Student: The target is a bacterial NTF2 fold immunity protein domain-containing protein: MNESIETVLNSFLMEMYKWEDNANKHIDAGTDIPNEILKQTLKEIYDKYLTDKPRKMGKLECMTVNYPPTFNPNNEKIVEIEEKGSSITVKSDVLYAGMEAQRLYKFKKQAGLWKLDNVKEFDSYDGKWYSIHI

The starting design is a 70-residue minibinder: MNAIARIVYDPARDRVILRAQIDGRTYTVADYDDGTLTVADVPDEAAEVAYGNTEFDPDEFAAYAERVAR

Here is the predicted structure of the unmutated complex.
């Protein structure tokens, strides 16, 4: 049974939240966490949810850990789902660090599963869409 | 080597901080606080991690910080 796209997205957001929150807690505590462990746990999430393509500026290659965490399912609400052929685009309303934004999650079908291909965020101050690197 | 860039938003102060963590050591590389950008004199390695992993130069970080702090 395939999961709904809403369930797939929310699961991805939750796993990314947990990963980034754990990294933040170690950094704030002054506890050295091996990069190999952070990379391995992130790679497991990416293998499960993301399309298989090169991601030069993604967190696996160019690790960034944001505070507050980049993704949090409690801070965004899906407002539109558009399916077109082999793609699904999910739009969400997001509150990030007190700022209202919109995100677009593009999914592609890969090996019979919906996989997240890219994420963009709309900046209302300059009216442009920016890539969120994954 | 553990090399992590970190962006910290402090909403109580409209402050955004760019840090690098290398092998357990933390460097504050840039600090945007209430319209003022401070760029620290850090080892080249820390600057390379912070700016390289985020794809910012100092001016780009300041522009980003102004957007998220508004």
């Amino acid at each position: 049974m395939n999961e709904s796209i809403e369930t797939v997205l929310n699961s991805f957001l939750m796993e990314m939240y947990k990963w980034e929150d754990n990294a933040n807690k170690h950094i704030d505590a002054g506890t050295d966490i091996p990069n190999e462990i952070l990379k391995q746990t992130l790679k497991e999430i990416y293998d499960k949810y993301l399309t298989d393509k090169p991601r030069k500026m993604g967190k696996l290659e160019c690790m960034t850990v944001n505070y507050p965490p980049t993704f949090n399912p409690n801070n965004e609400k899906i407002v539109e789902i558009e399916e077109k052929g082999s793609s699904i685009t999910v739009k969400s309303d997001v509150l990030y660090a007190g700022m209202e934004a919109q995100r677009l999650y593009k999914f592609k079908k890969q090996a019979g599963l919906w996989k997240l291909d890219n994420v963009k965020e709309f900046d209302s101050y300059d009216g442009k869409w920016y890539s969120i690197h994954i | 080597m553990n090399a992590i860039a970190r962006i910290v938003y402090d909403p109580a102060r409209d402050r955004v901080i760019l840090r690098a963590q290398i092998d357990g050591r933390t460097y504050t590389v840039a600090d945007y606080d209430d319209g003022t950008l401070t760029v620290a004199d850090v080892p080249d390695e820390a600057a390379e991690v912070a700016y390289g992993n985020t794809e910012f130069d100092p001016d780009e970080f300041a522009a980003y910080a102004e957007r998220v702090a508004r």

Where do they meet?

Tutor: The binder's first strand pairs with the target's backbone at M63, V65 and Y67. Around it, binder R6 and Q21 lie against target I27, binder N53 meets target C62, and binder R67 forms a salt bridge with target D123. All structures and outcomes here come from computation, not experiment.

Student: The first round edits the binder's second strand. Verdict on Q21→K?

Tutor: Neutral, by prediction. Glutamine rests on target I27, whereas lysine only grazes target I27, T31 and D32, forming no salt bridge with the aspartate. The start remains the working design.

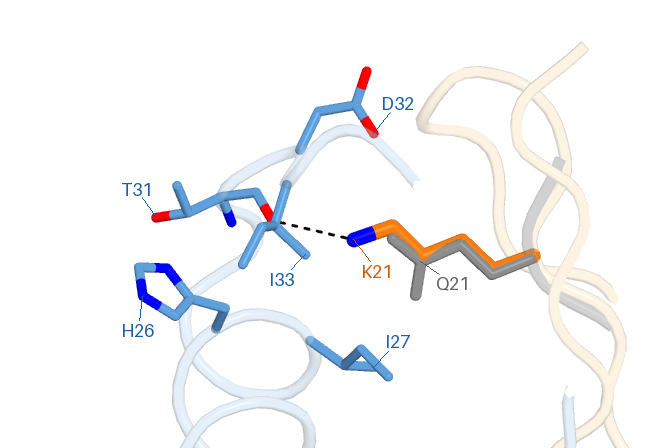
Q21→K near target I27, T31 and D32, with the old side chain gray, the new one orange and target residues blue. These views use one predicted model apiece and draw its polar contacts as dashes; the text follows the consensus of the predictions, so the two can differ.

Student: Does N53→L, in the first helix, bind more tightly than the working design?

Tutor: No, it is predicted to bind less tightly. Asparagine touches target C62 and hydrogen-bonds to the backbone of target M63. Leucine's side chain cannot make that bond, but the variant has no reliable pose, so the cause is uncertain.

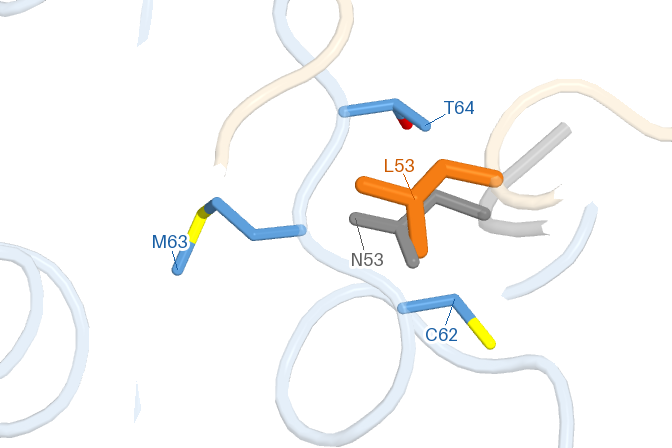
N53→L beside target C62, M63 and T64.

Student: How does A3→Q + N53→D compare with the working design?

Tutor: Its modelled binding is weaker. Binder A3 only brushes target N35 and M63, while aspartate replaces the hydrogen-bonding amide of binder N53 with a charge. The variant cannot be placed with confidence, and neither edit can be blamed alone.

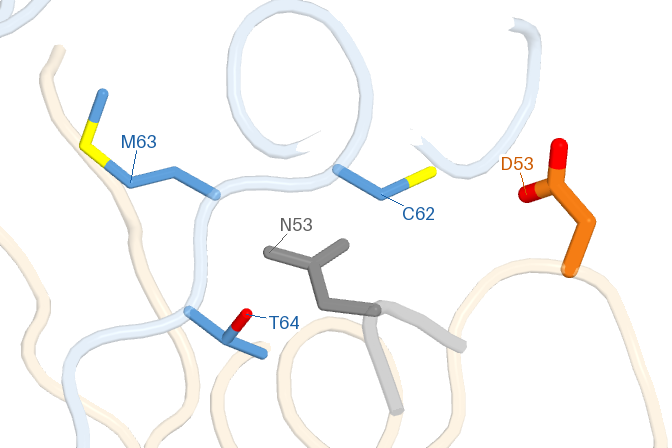
N53→D laid onto the earlier design's pose, by target C62, M63 and T64.

Student: Verdict on R67→M, in the second helix?

Tutor: Detrimental, in the model. Arginine lies against target D123 and pairs with its charge, which neutral methionine cannot do. That may explain the drop, though there is no dependable pose to check.

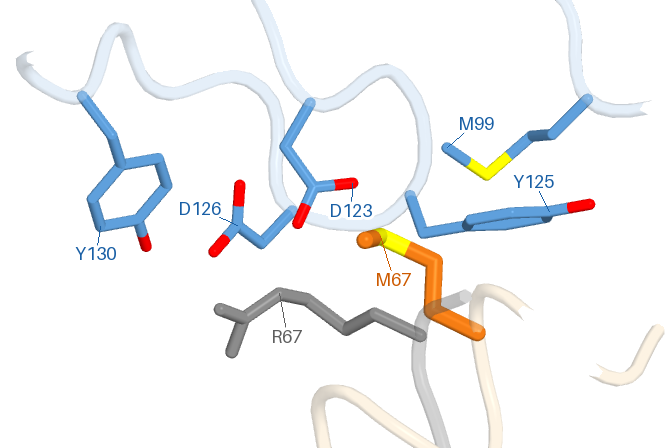
R67→M near target D123, Y125 and Y130.

Student: Does R6→I, on the first strand, tighten binding?

Tutor: No, predicted binding is about as tight. Isoleucine keeps the contact with target I27 but gives up a hydrogen bond to target N24 and a salt bridge with target D28. Those polar links seem dispensable here, but the working design keeps arginine.

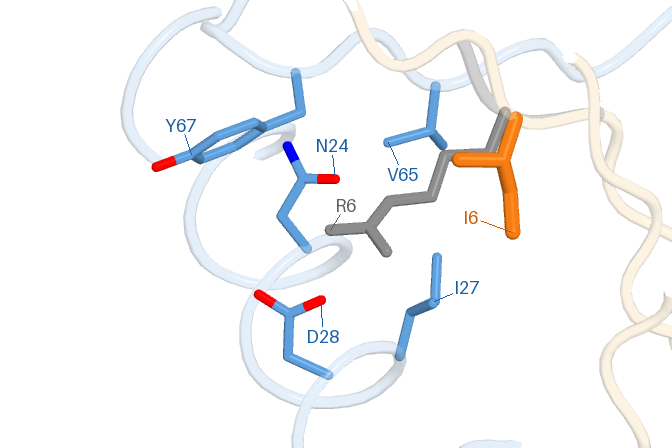
R6→I with target N24, I27 and D28.

Student: Describe how the loop edit E55→A binds by comparison.

Tutor: It is expected to bind much as the working design does. Glutamate leans on target M57, which alanine hardly reaches, so that contact probably contributes little.

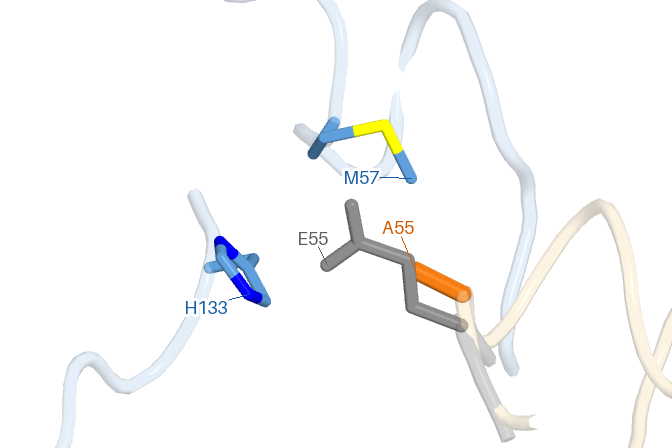
E55→A near target M57 and H133.

Student: Verdict on R19→E, on the second strand?

Tutor: Beneficial, by a large predicted margin, and it enters the working design. Arginine has no steady target contact and glutamate only skims target I27, so direct contacts don't explain it. Elsewhere, binder A3 gains a backbone hydrogen bond to target N35, and binder R6 and N53 settle against target V65 and M63, respectively. The charge reversal may help seat the neighbouring strand.

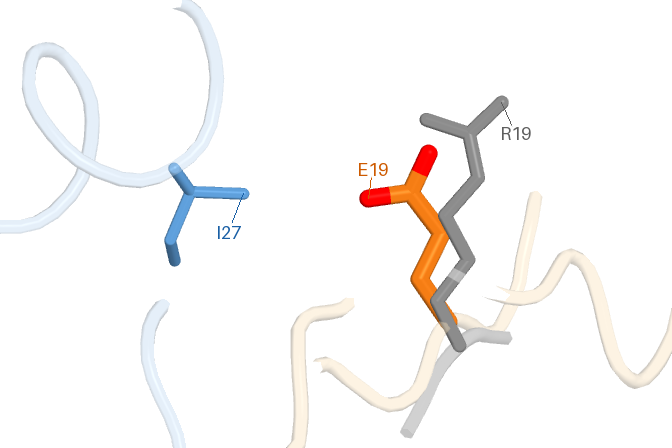
R19→E beside target I27.

Student: Does Q21→H bind more tightly than this new working design?

Tutor: No, about as tightly, by prediction. Histidine lies on target I27 just as glutamine does, apparently adding nothing, so glutamine stays.

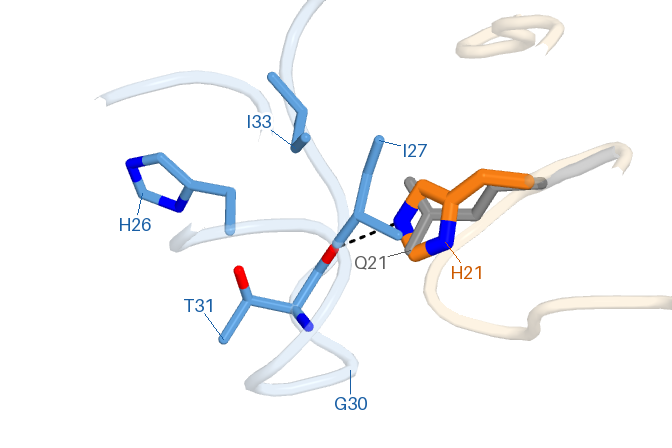
Q21→H near target H26, I27 and T31.

Student: How does Y9→H + E55→G compare?

Tutor: It binds more tightly in the model, and both edits carry forward. On the first strand, histidine keeps tyrosine's backbone pairing with target Y67 and contact with target A97, and adds packing against target Y96. Glycine nearly lets go of target M57. The smaller ring may fit better, or glycine may relax its loop, but this round cannot separate the two.

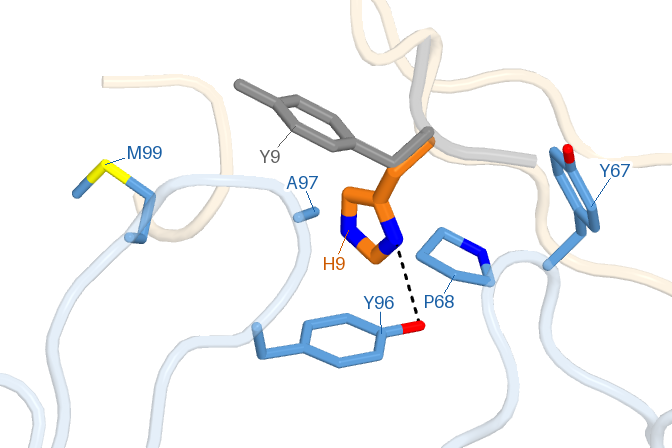
Y9→H among target Y67, Y96 and A97.

Student: Verdict on I7→L, in the same strand?

Tutor: Neutral, as computed, so it is not kept. Both residues touch target T64 and pair with the backbone of target V65 and Y67. Those main-chain bonds survive the change in branching.

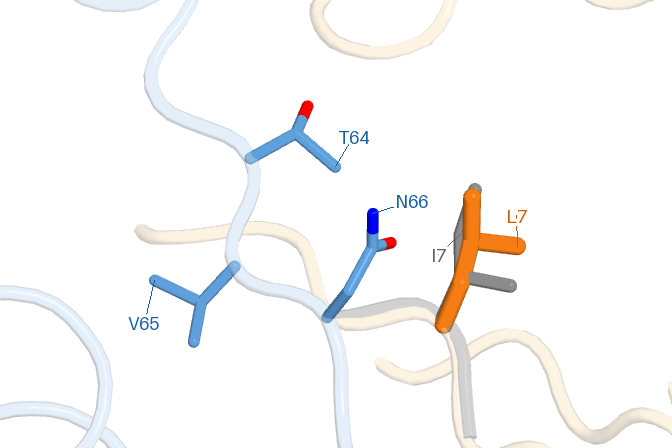
I7→L against target T64, V65 and N66.

Student: Do the loop edits N2→D + G24→N tighten binding?

Tutor: No, expected binding is about level, and neither is kept. Binder N2 hydrogen-bonds to target D32 and rests on target I33 and P34. Aspartate loses these contacts and sits near the like charge of target E36, though it has a backbone hydrogen bond with target N35. Binder position 24 only grazes the target either way. A new hydrogen bond from binder Q21 to target N35 may help compensate.

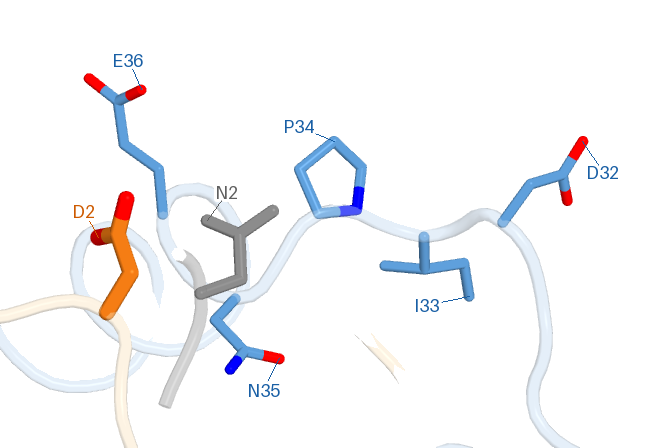
N2→D near target D32, N35 and E36.

Student: Describe how A69→L, in the second helix, compares.

Tutor: It is predicted to bind far more tightly and becomes the working design. Alanine has no steady contact, and leucine just brushes target M99, which alone hardly explains the gain. However, binder P11 now also meets target M99, while binder H9 gains packing on target N66 and a hydrogen bond to target Y67's backbone. Leucine may help organise a hydrophobic patch around the methionine. The gain comes despite binder R67 losing its salt bridge with target D123.

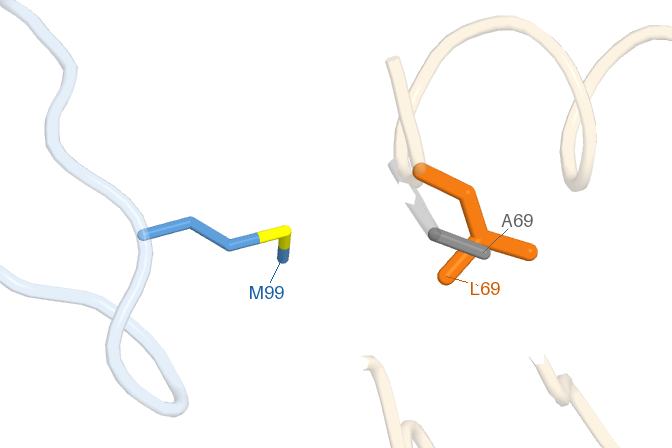
A69→L beside target M99.

Student: Verdict on P11→E, in the loop after the first strand?

Tutor: Detrimental, by prediction. Proline sits against target A97 and M99, whereas glutamate meets target G98 instead, and binder H9 loses its contact with target N66. A rigid, nonpolar ring probably suits this patch better than a flexible, charged side chain.

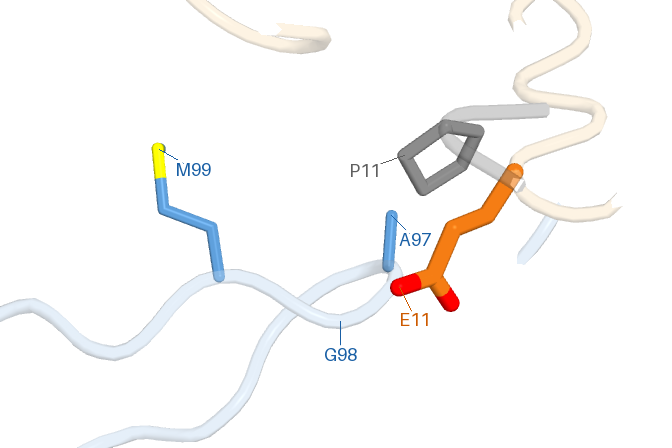
P11→E by target A97, G98 and M99.

Student: Does A5→L, on the first strand, bind more tightly?

Tutor: No, about as tightly in the model, so alanine stays. Both pair with the backbone of target M63 and V65 and touch target T64. The extra bulk seems tolerated but unrewarded.

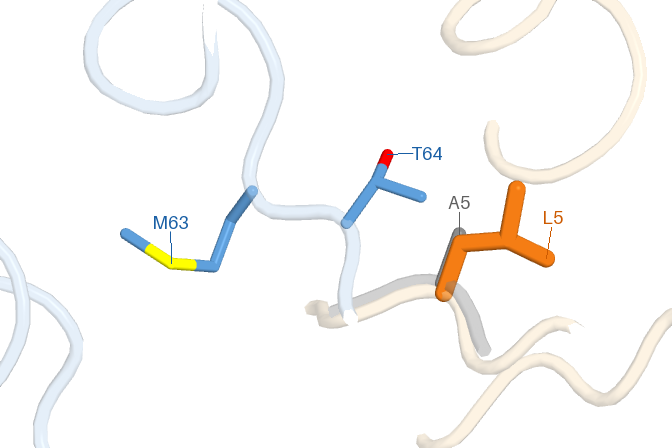
A5→L next to target M63 and T64.

Student: How does N53→F compare with the working design?

Tutor: Its computed binding is much the same, and asparagine stays. Phenylalanine keeps the packing on target C62 and M63 but loses hydrogen bonds with target M63 and T64. So those bonds are not essential here. The broad ring may compensate where leucine does not, or this working design may be more forgiving than the start.

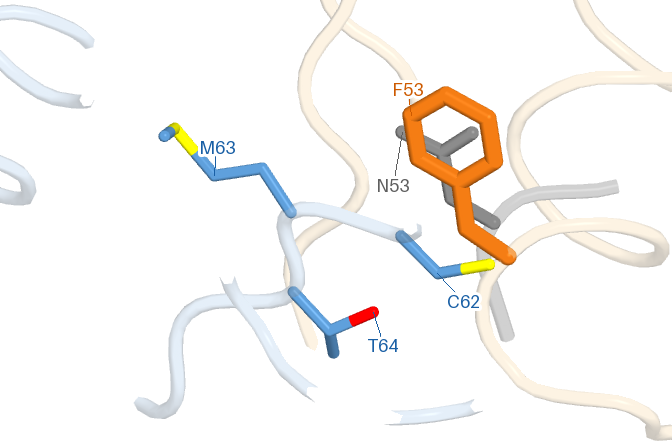
N53→F beside target C62, M63 and T64.

Student: Verdict on V8→T, on the first strand?

Tutor: Neutral, as predicted, and valine stays. Both lie against target Y67, so threonine's similar branched shape appears sufficient despite its hydroxyl.

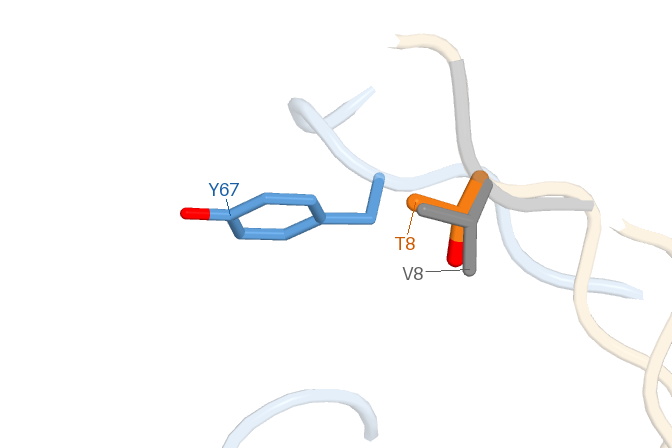
V8→T against target Y67.

Student: Does the loop edit D23→N tighten binding?

Tutor: No, modelled binding is about equal, so it is not kept. Aspartate sits near the like charge of target D32, while neutral asparagine only skims that residue. Any repulsion it relieves is probably mild.

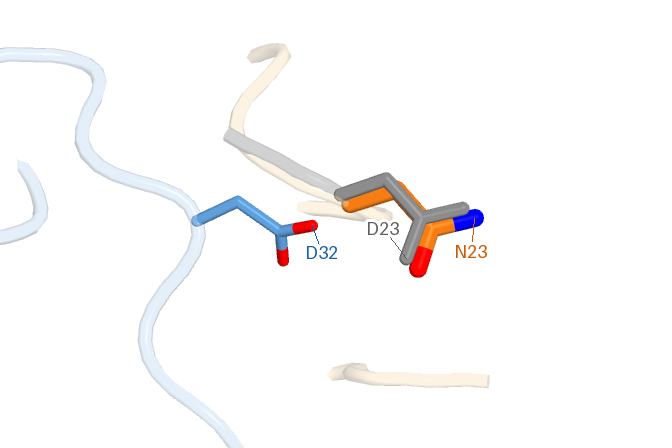
D23→N near target D32.

Student: Which design ranks best overall?

Tutor: The one carrying Y9→H + R19→E + E55→G + A69→L, predicted to bind far more tightly than the start: MNAIARIVHDPARDRVILEAQIDGRTYTVADYDDGTLTVADVPDEAAEVAYGNTGFDPDEFAAYAERVLR

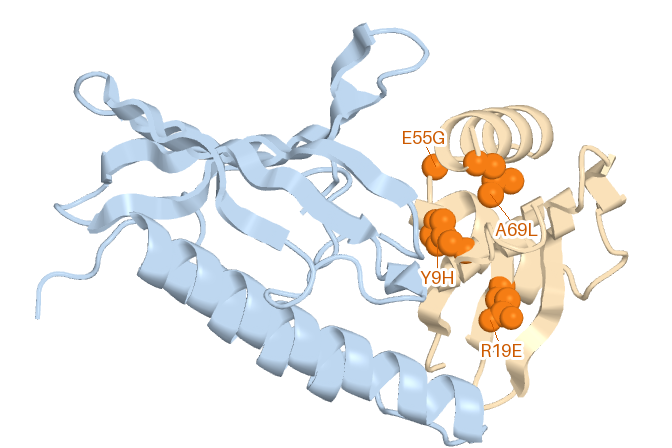
The whole final complex, with the target pale blue, the binder pale orange and side chains that differ from the start as orange spheres.

Student: What does this target want from a binder?

Tutor: The predictions favor a strand whose positions 5, 7 and 9 pair with the backbone of target M63, V65 and Y67. Alanine or leucine serves at binder position 5, isoleucine or leucine at 7, and valine or threonine at 8. Histidine at 9 reaches target Y96, though its benefit is seen only together with glycine at 55.

Around that strand, they favor nonpolar side chains near target M99, namely binder P11 and L69, and glutamate over arginine at binder position 19. Binder positions 6 and 21, by target I27, are more permissive. Binder position 53 covers target C62 and M63 with asparagine or, in the final design's setting, phenylalanine. At the far end, binder R67 rests on target Y130, while binder R70 supplies positive charge to target D123 and D126.

In the binder, the predictions argue against glutamate at 11 and, at least in the starting design, leucine at 53, methionine at 67 and the pair A3→Q + N53→D.